Biochemist: The target is a nuclear pore complex subunit from Flavobacteriales, possibly a single domain: MENINYLATEKTPEVNFDFQKGEFLVRGISIPENTVDFYHGLIFALREYAKDPQPNSILRIGLEYFNTSTSVIILKILNALEMAETSKVEVIWYYEEDDIEMEEVGLDFKEMTSVSFNLHPVEDLYAV

The starting binder is a nanobody, numbered sequentially along its chain: EVQLVESGGGLVQAGGSLRLSCVASGIDVSESYLAWYRQPPGNERDWVATIGRRLILFADSVKGRFTVSRDNAKNTLYLQMNSLEPEDTATYYCWDRRNKIWGQGTLVTVSS

Predicted structure:
Amino acid sequence: MENINYLATEKTPEVNFDFQKGEFLVRGISIPENTVDFYHGLIFALREYAKDPQPNSILRIGLEYFNTSTSVIILKILNALEMAETSKVEVIWYYEEDDIEMEEVGLDFKEMTSVSFNLHPVEDLYAV
Amino acid sequence: EVQLVESGGGLVQAGGSLRLSCVASGIDVSESYLAWYRQPPGNERDWVATIGRRLILFADSVKGRFTVSRDNAKNTLYLQMNSLEPEDTATYYCWDRRNKIWGQGTLVTVSS
């Protein structure tokens, strides 16, 4: 599988998917004009990865802001990683320390997935 | 013992509305992660909606027409279904993700 690297824009996050290392990053702002168009290929690639994953997989999510349609996408990403049954999967939800709303959103996703999901407060989402 | 009991199903004409209830015992609805699923005749159960602390998520097929709410005093989860279509005909189930418990379901039939 070829790695996927998207630069951040004002409406879409930075994305770095390294399938050889099992290391995945989604960071920034997610308010795409067409959410399906932006994420469909990423979700497909994660589902394909889950069929023959690395022994360890880590997804780092650090979203400063996202729209409602991205919420369902995040759930689909988590469900795709649940399919990687032969991998030790960890998800790290980064949020800025004083962002109570984003912390509570992270707690909701933690309860909605069976993969290891850990919340990590930071001062700067972009310094991780 | 955790139990979930759905009610409020029935026959309704297309364009109509129904409110379903899921009465819980053995858990606190205000602290729970509950979902609505539906099973159309002859088909598998499909996800409809999930409610958490901040997130309320809906399947694309019902977004904008259905809402969810809690009544903590009655320990009840509601599904408000508006602008019903014949394709919404199904048995509707409440599900507790944490305890993996289903309710018995309530039948909704939408006629044209």

Where do they meet?

Structural biologist: On a helical surface where the target's acidic E104, D108 and E111 lie beside hydrophobic V105, F109 and M112. The nanobody's CDR2 supplies most contacts. All structures and binding outcomes here are computed, not measured.

Biochemist: Binder E31, in CDR1, has no lasting target contact. Which direction does predicted affinity move with E31T?

Structural biologist: It stays about level, so the start remains our baseline. T31 makes no steady contact either, which probably explains the tolerance. Elsewhere, binder L57 gains contact with target L75.

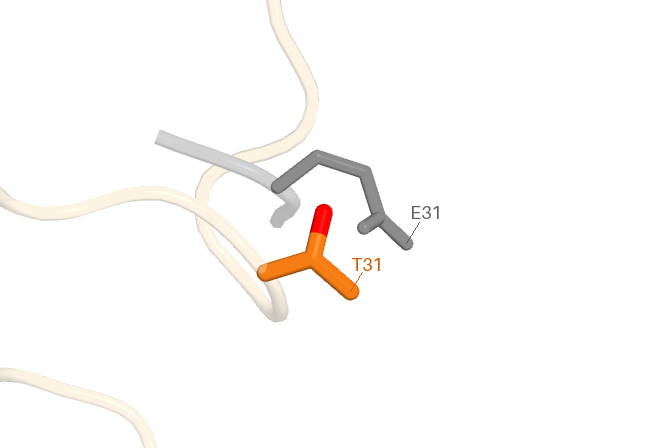
E31T, with no target residue near enough to draw; close-ups show old side chains gray, new ones orange and target residues blue. In every panel, a dashed line is a polar contact in that particular model; the text follows the consensus of the predictions, so the two can differ.

Biochemist: In CDR2, T50 touches target M112, while L55 lies against V105, D108, F109 and M112 and hydrogen-bonds to D108 through its backbone. Up, down, or flat: predicted binding after T50M with L55H?

Structural biologist: Sharply down, with no reliable bound arrangement. Polar histidine may suit that hydrophobic patch poorly, or methionine may crowd it.

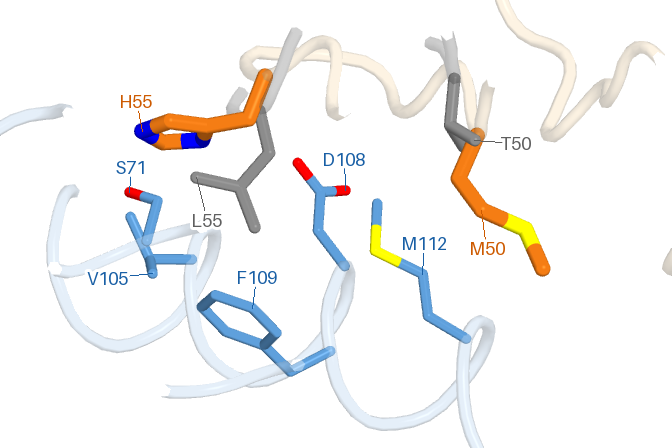
L55H and T50M, with target V105, D108, F109 and M112.

Biochemist: I56, also in CDR2, makes no steady contact. If you tried I56T, what would you anticipate?

Structural biologist: Essentially no change in predicted binding, so the baseline stands. T56 also lacks steady contact, and binder L55 loses its contact with target M112 at little apparent cost.

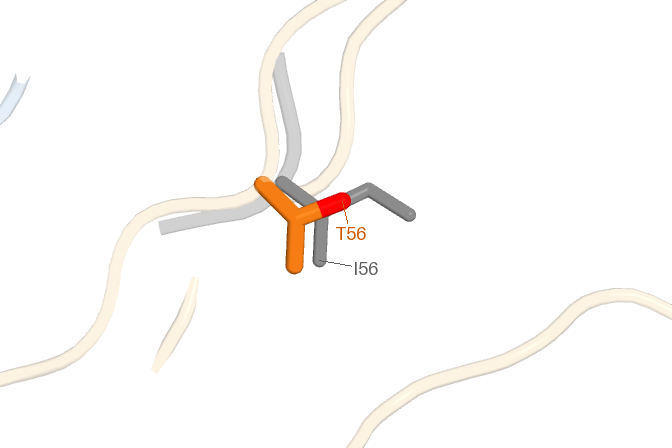
I56T, with no target residue close enough to show.

Biochemist: CDR1's Y33 hydrogen-bonds to target D108 and rests against D108 and E111; CDR2's L57 touches S71 and M112. Is Y33R with L57T predicted to improve on the baseline?

Structural biologist: No, it is a large step backward, and the binder cannot be placed confidently. Arginine might seem suited to these acids, but losing aromatic and aliphatic packing together may outweigh any attraction.

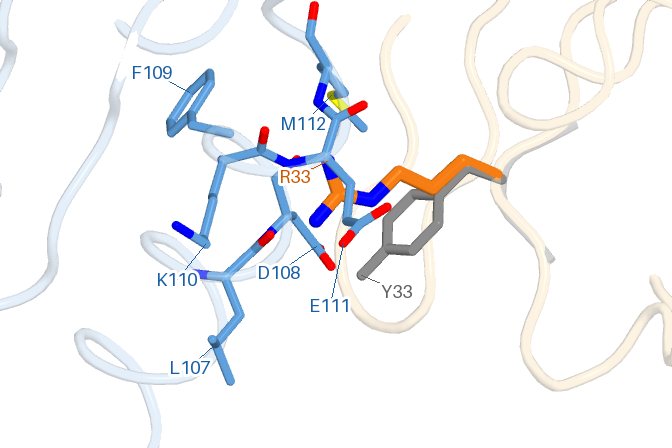
Y33R laid onto the earlier design's pose, with target D108, E111 and M112.

Biochemist: CDR2's R53 hydrogen-bonds through its backbone to target D108. Would R53Y tighten or loosen the grip?

Structural biologist: Loosen it, in the prediction. The backbone bond survives, so the contacts don't explain the decline. An aromatic ring may be awkward here.

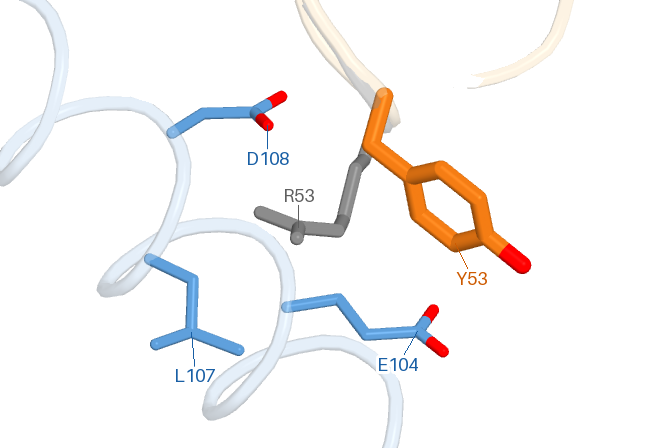
R53Y, with target E104, L107 and D108.

Biochemist: Binder R54 touches target E101, E104 and V105, with a salt bridge to E104 and a backbone bond to D108. F58, further along CDR2, grazes V72. Would R54V with F58Y help or hurt?

Structural biologist: It is predicted to help, and this design becomes the baseline. V54 loses the salt bridge and E101 contact but keeps the rest. Y58 still only grazes V72, and binder L57 gains target L75. Compact valine may suit the hydrophobic V105, though neither change can take sole credit.

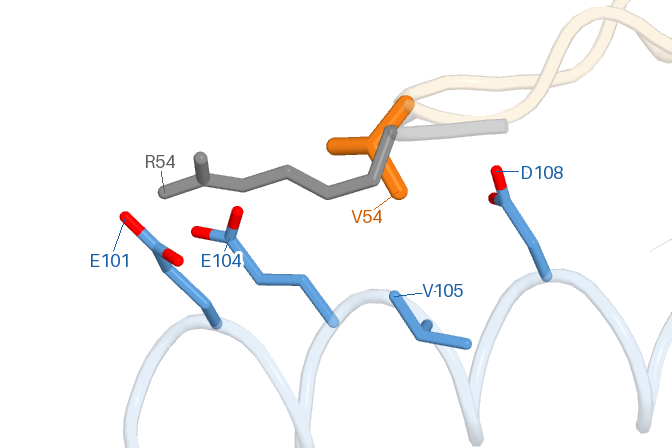
R54V, with target E101, E104, V105 and D108.

Biochemist: Binder R53 still bonds to target D108, and Y58 skims V72. Which way does predicted affinity move with R53W and Y58F?

Structural biologist: Steeply downward. Both contacts persist, leaving the drop unexplained. Alongside R53Y, it suggests that position 53 dislikes bulky aromatics, although the reversion at 58 could contribute.

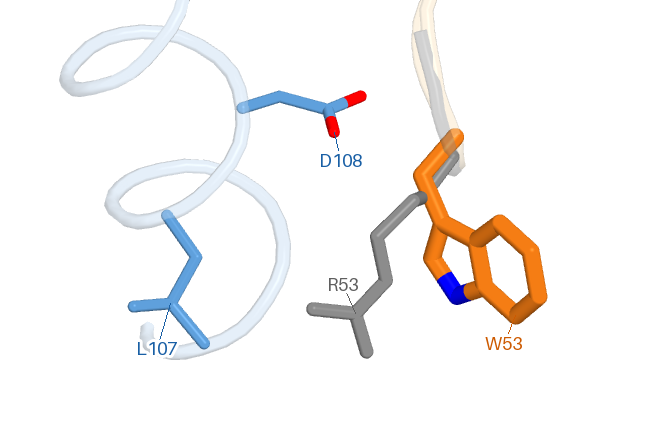
R53W, with target L107 and D108.

Biochemist: CDR3's R97 rests against target M112 and hydrogen-bonds to its backbone. Up, down, or flat after R97M?

Structural biologist: Predicted binding goes up, and R97M joins the baseline. M97 gives up the hydrogen bond but stays against M112. A flexible nonpolar side chain probably suits that methionine and costs less to remove from water than arginine.

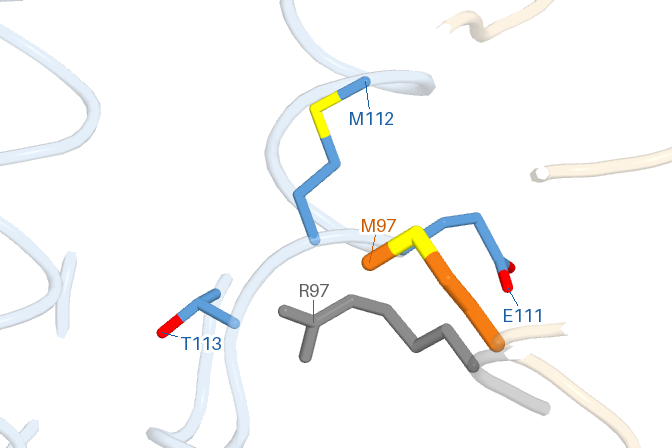
R97M, with target E111, M112 and T113.

Biochemist: Binder L55 contacts target V105, D108, F109 and M112, with its backbone bonded to D108. What would you anticipate from L55G?

Structural biologist: A large decline in predicted binding, with no dependable pose. Glycine removes the side chain and makes the backbone more flexible, so leucine probably acts as a hydrophobic anchor.

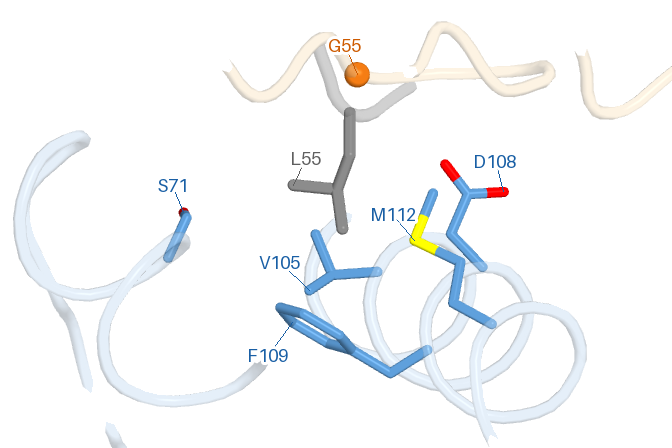
L55G laid onto the earlier design's pose, with target V105, D108, F109 and M112.

Biochemist: Binder R53 has its backbone bond to target D108, and L57 now touches S71, V72 and L75. Is R53Q with L57I predicted to be an improvement?

Structural biologist: Yes, and both changes enter the baseline. Q53 preserves the bond, while I57 keeps those neighbors and adds target F109. Isoleucine's branching may fit this surface better, but glutamine could contribute too.

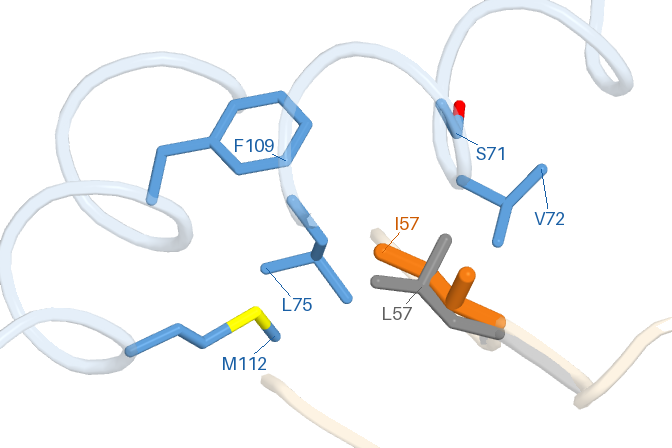
L57I, with target S71, V72, L75 and F109.

Biochemist: Binder V54 touches target E104 and V105 and bonds to D108; I57 meets S71, V72, L75 and F109. Would V54K with I57L tighten or loosen the grip?

Structural biologist: The modelled grip loosens. K54 keeps E104 and the backbone bond and forms a salt bridge with E101, but loses V105, while L57 loses F109. The new charge pair apparently fails to repay the lost hydrophobic contacts.

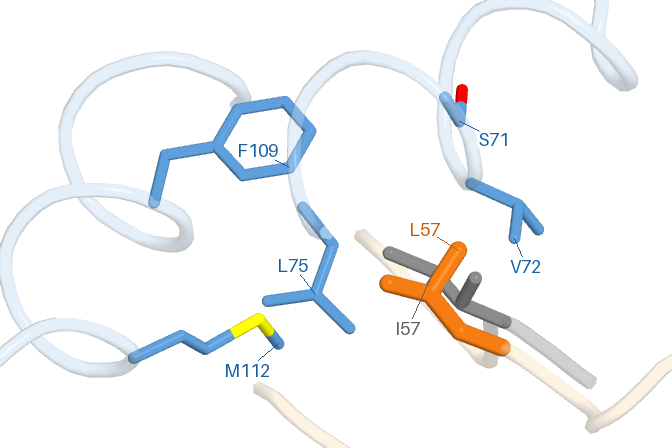
I57L, with target S71, V72, L75 and F109.

Biochemist: The baseline's I57 has those same neighbors, and M97 lies against target M112. Would I57S with M97G help or hurt?

Structural biologist: Hurt badly, by prediction, and no convincing complex emerges. Stripping hydrophobic side chains from both CDR2 and CDR3 probably leaves too little packing, though their shares cannot be separated.

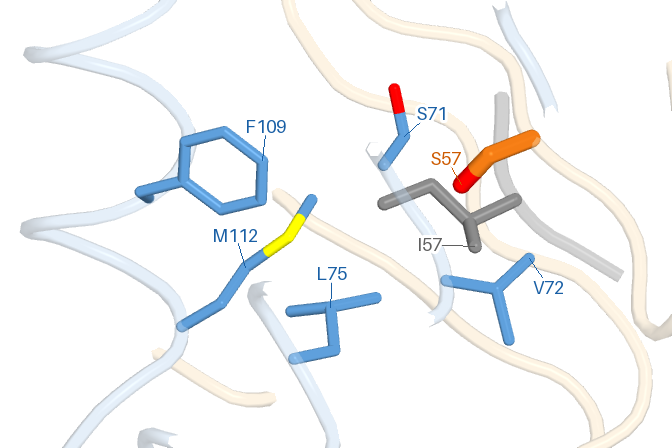
I57S, with target S71, V72, L75 and F109.

Biochemist: Binder L55 now touches target V105, D108 and F109, keeping its backbone bond, and Y58 brushes V72. Where does predicted affinity go with L55V and Y58D?

Structural biologist: Downward. V55 retains those contacts and even adds M112, while D58 still brushes V72, so the contacts offer no clear cause. Shorter valine may fill the space less well, or an added negative charge may be unwelcome near this acidic site.

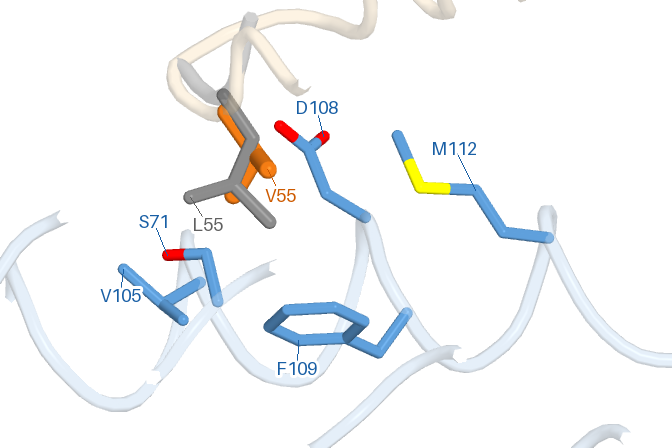
L55V, with target V105, D108, F109 and M112.

Biochemist: CDR2's G52 makes only glancing contact with target D108 and M112, while L55 sits against V105, D108 and F109. Up, down, or flat after G52K with L55K?

Structural biologist: Far down in the prediction, without a trustworthy pose. Lysine at 55 may bury a charge among hydrophobic residues, and position 52 may lack room for a long side chain.

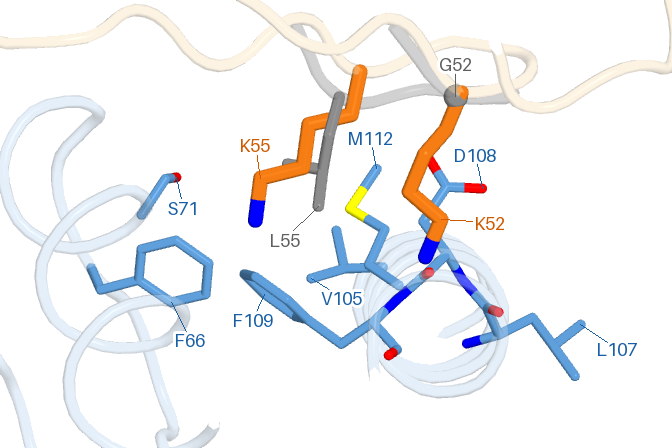
L55K and G52K laid onto the earlier design's pose, with target V105, D108, F109 and M112.

Biochemist: Binder Q53 bonds through its backbone to target D108, and I57 touches S71, V72, L75 and F109. What would you expect from Q53P with I57L?

Structural biologist: A large predicted decline. P53 loses the bond and merely skims D108, and L57 loses F109, although binder V54 gains packing against D108. Proline has no backbone amide hydrogen to donate and restricts loop shape, which plausibly adds to any cost at 57.

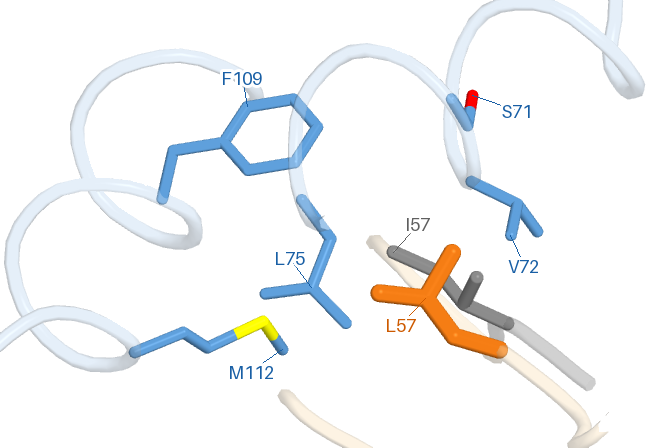
I57L, with target V72, L75, F109 and M112.

Biochemist: Binder Y33 hydrogen-bonds to target D108 and lies against D108 and E111. Is Y33E predicted to improve on the baseline?

Structural biologist: No, it is a large step backward. E33 touches E111 and M112, but loses the hydrogen bond and puts negative charge near D108 and E111. Repulsion and the missing ring are the likely reasons.

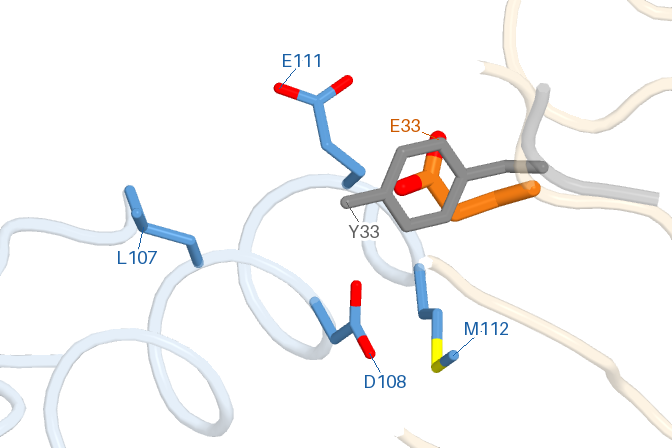
Y33E, with target L107, D108, E111 and M112.

Biochemist: Which design comes out best overall?

Structural biologist: The one carrying R53Q, R54V, L57I, F58Y and R97M, predicted to bind far better than the start, with a confidently modelled interface: EVQLVESGGGLVQAGGSLRLSCVASGIDVSESYLAWYRQPPGNERDWVATIGQVLIIYADSVKGRFTVSRDNAKNTLYLQMNSLEPEDTATYYCWDMRNKIWGQGTLVTVSS

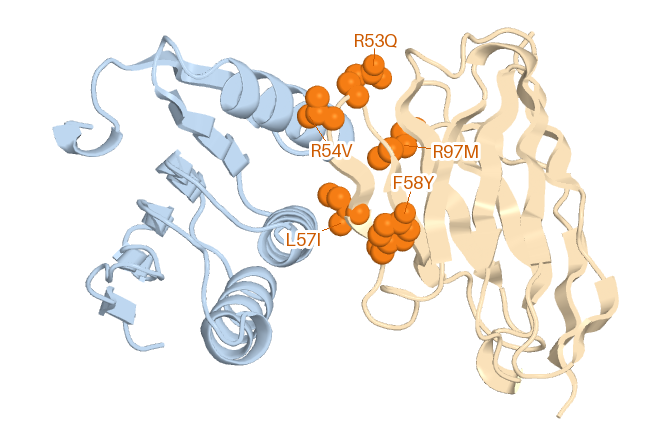
The whole final complex, with the target pale blue, the binder pale orange and side chains that differ from the start as orange spheres.

Biochemist: What does this target want from a binder?

Structural biologist: The predictions favor well-fitted hydrophobic side chains beside a cluster of hydrogen bonds to target D108. Binder L55 covers target V105 and F109, I57 reaches V72, L75 and F109, and M97 joins T50 against target M112. D108 bonds to binder Y33 and the backbone of positions 53 to 55. Glutamine at 53, valine at 54, isoleucine at 57 and tyrosine at 58 are favored, though each arrives in a paired change.

Around that core, the binder's framework W47 meets target V72 and L75, while binder D60 and R98 form salt bridges with target K76 and E111, respectively. No change tests their importance. Binder positions 31 and 56 tolerate threonine.

The predictions argue against shrinking L55, placing an acid at 33 or putting aromatics at 53. Paired changes also caution against proline at 53 and polar residues at 55 or 57. Although the site is acidic, they favor preserving packing and backbone bonds over adding positive charge.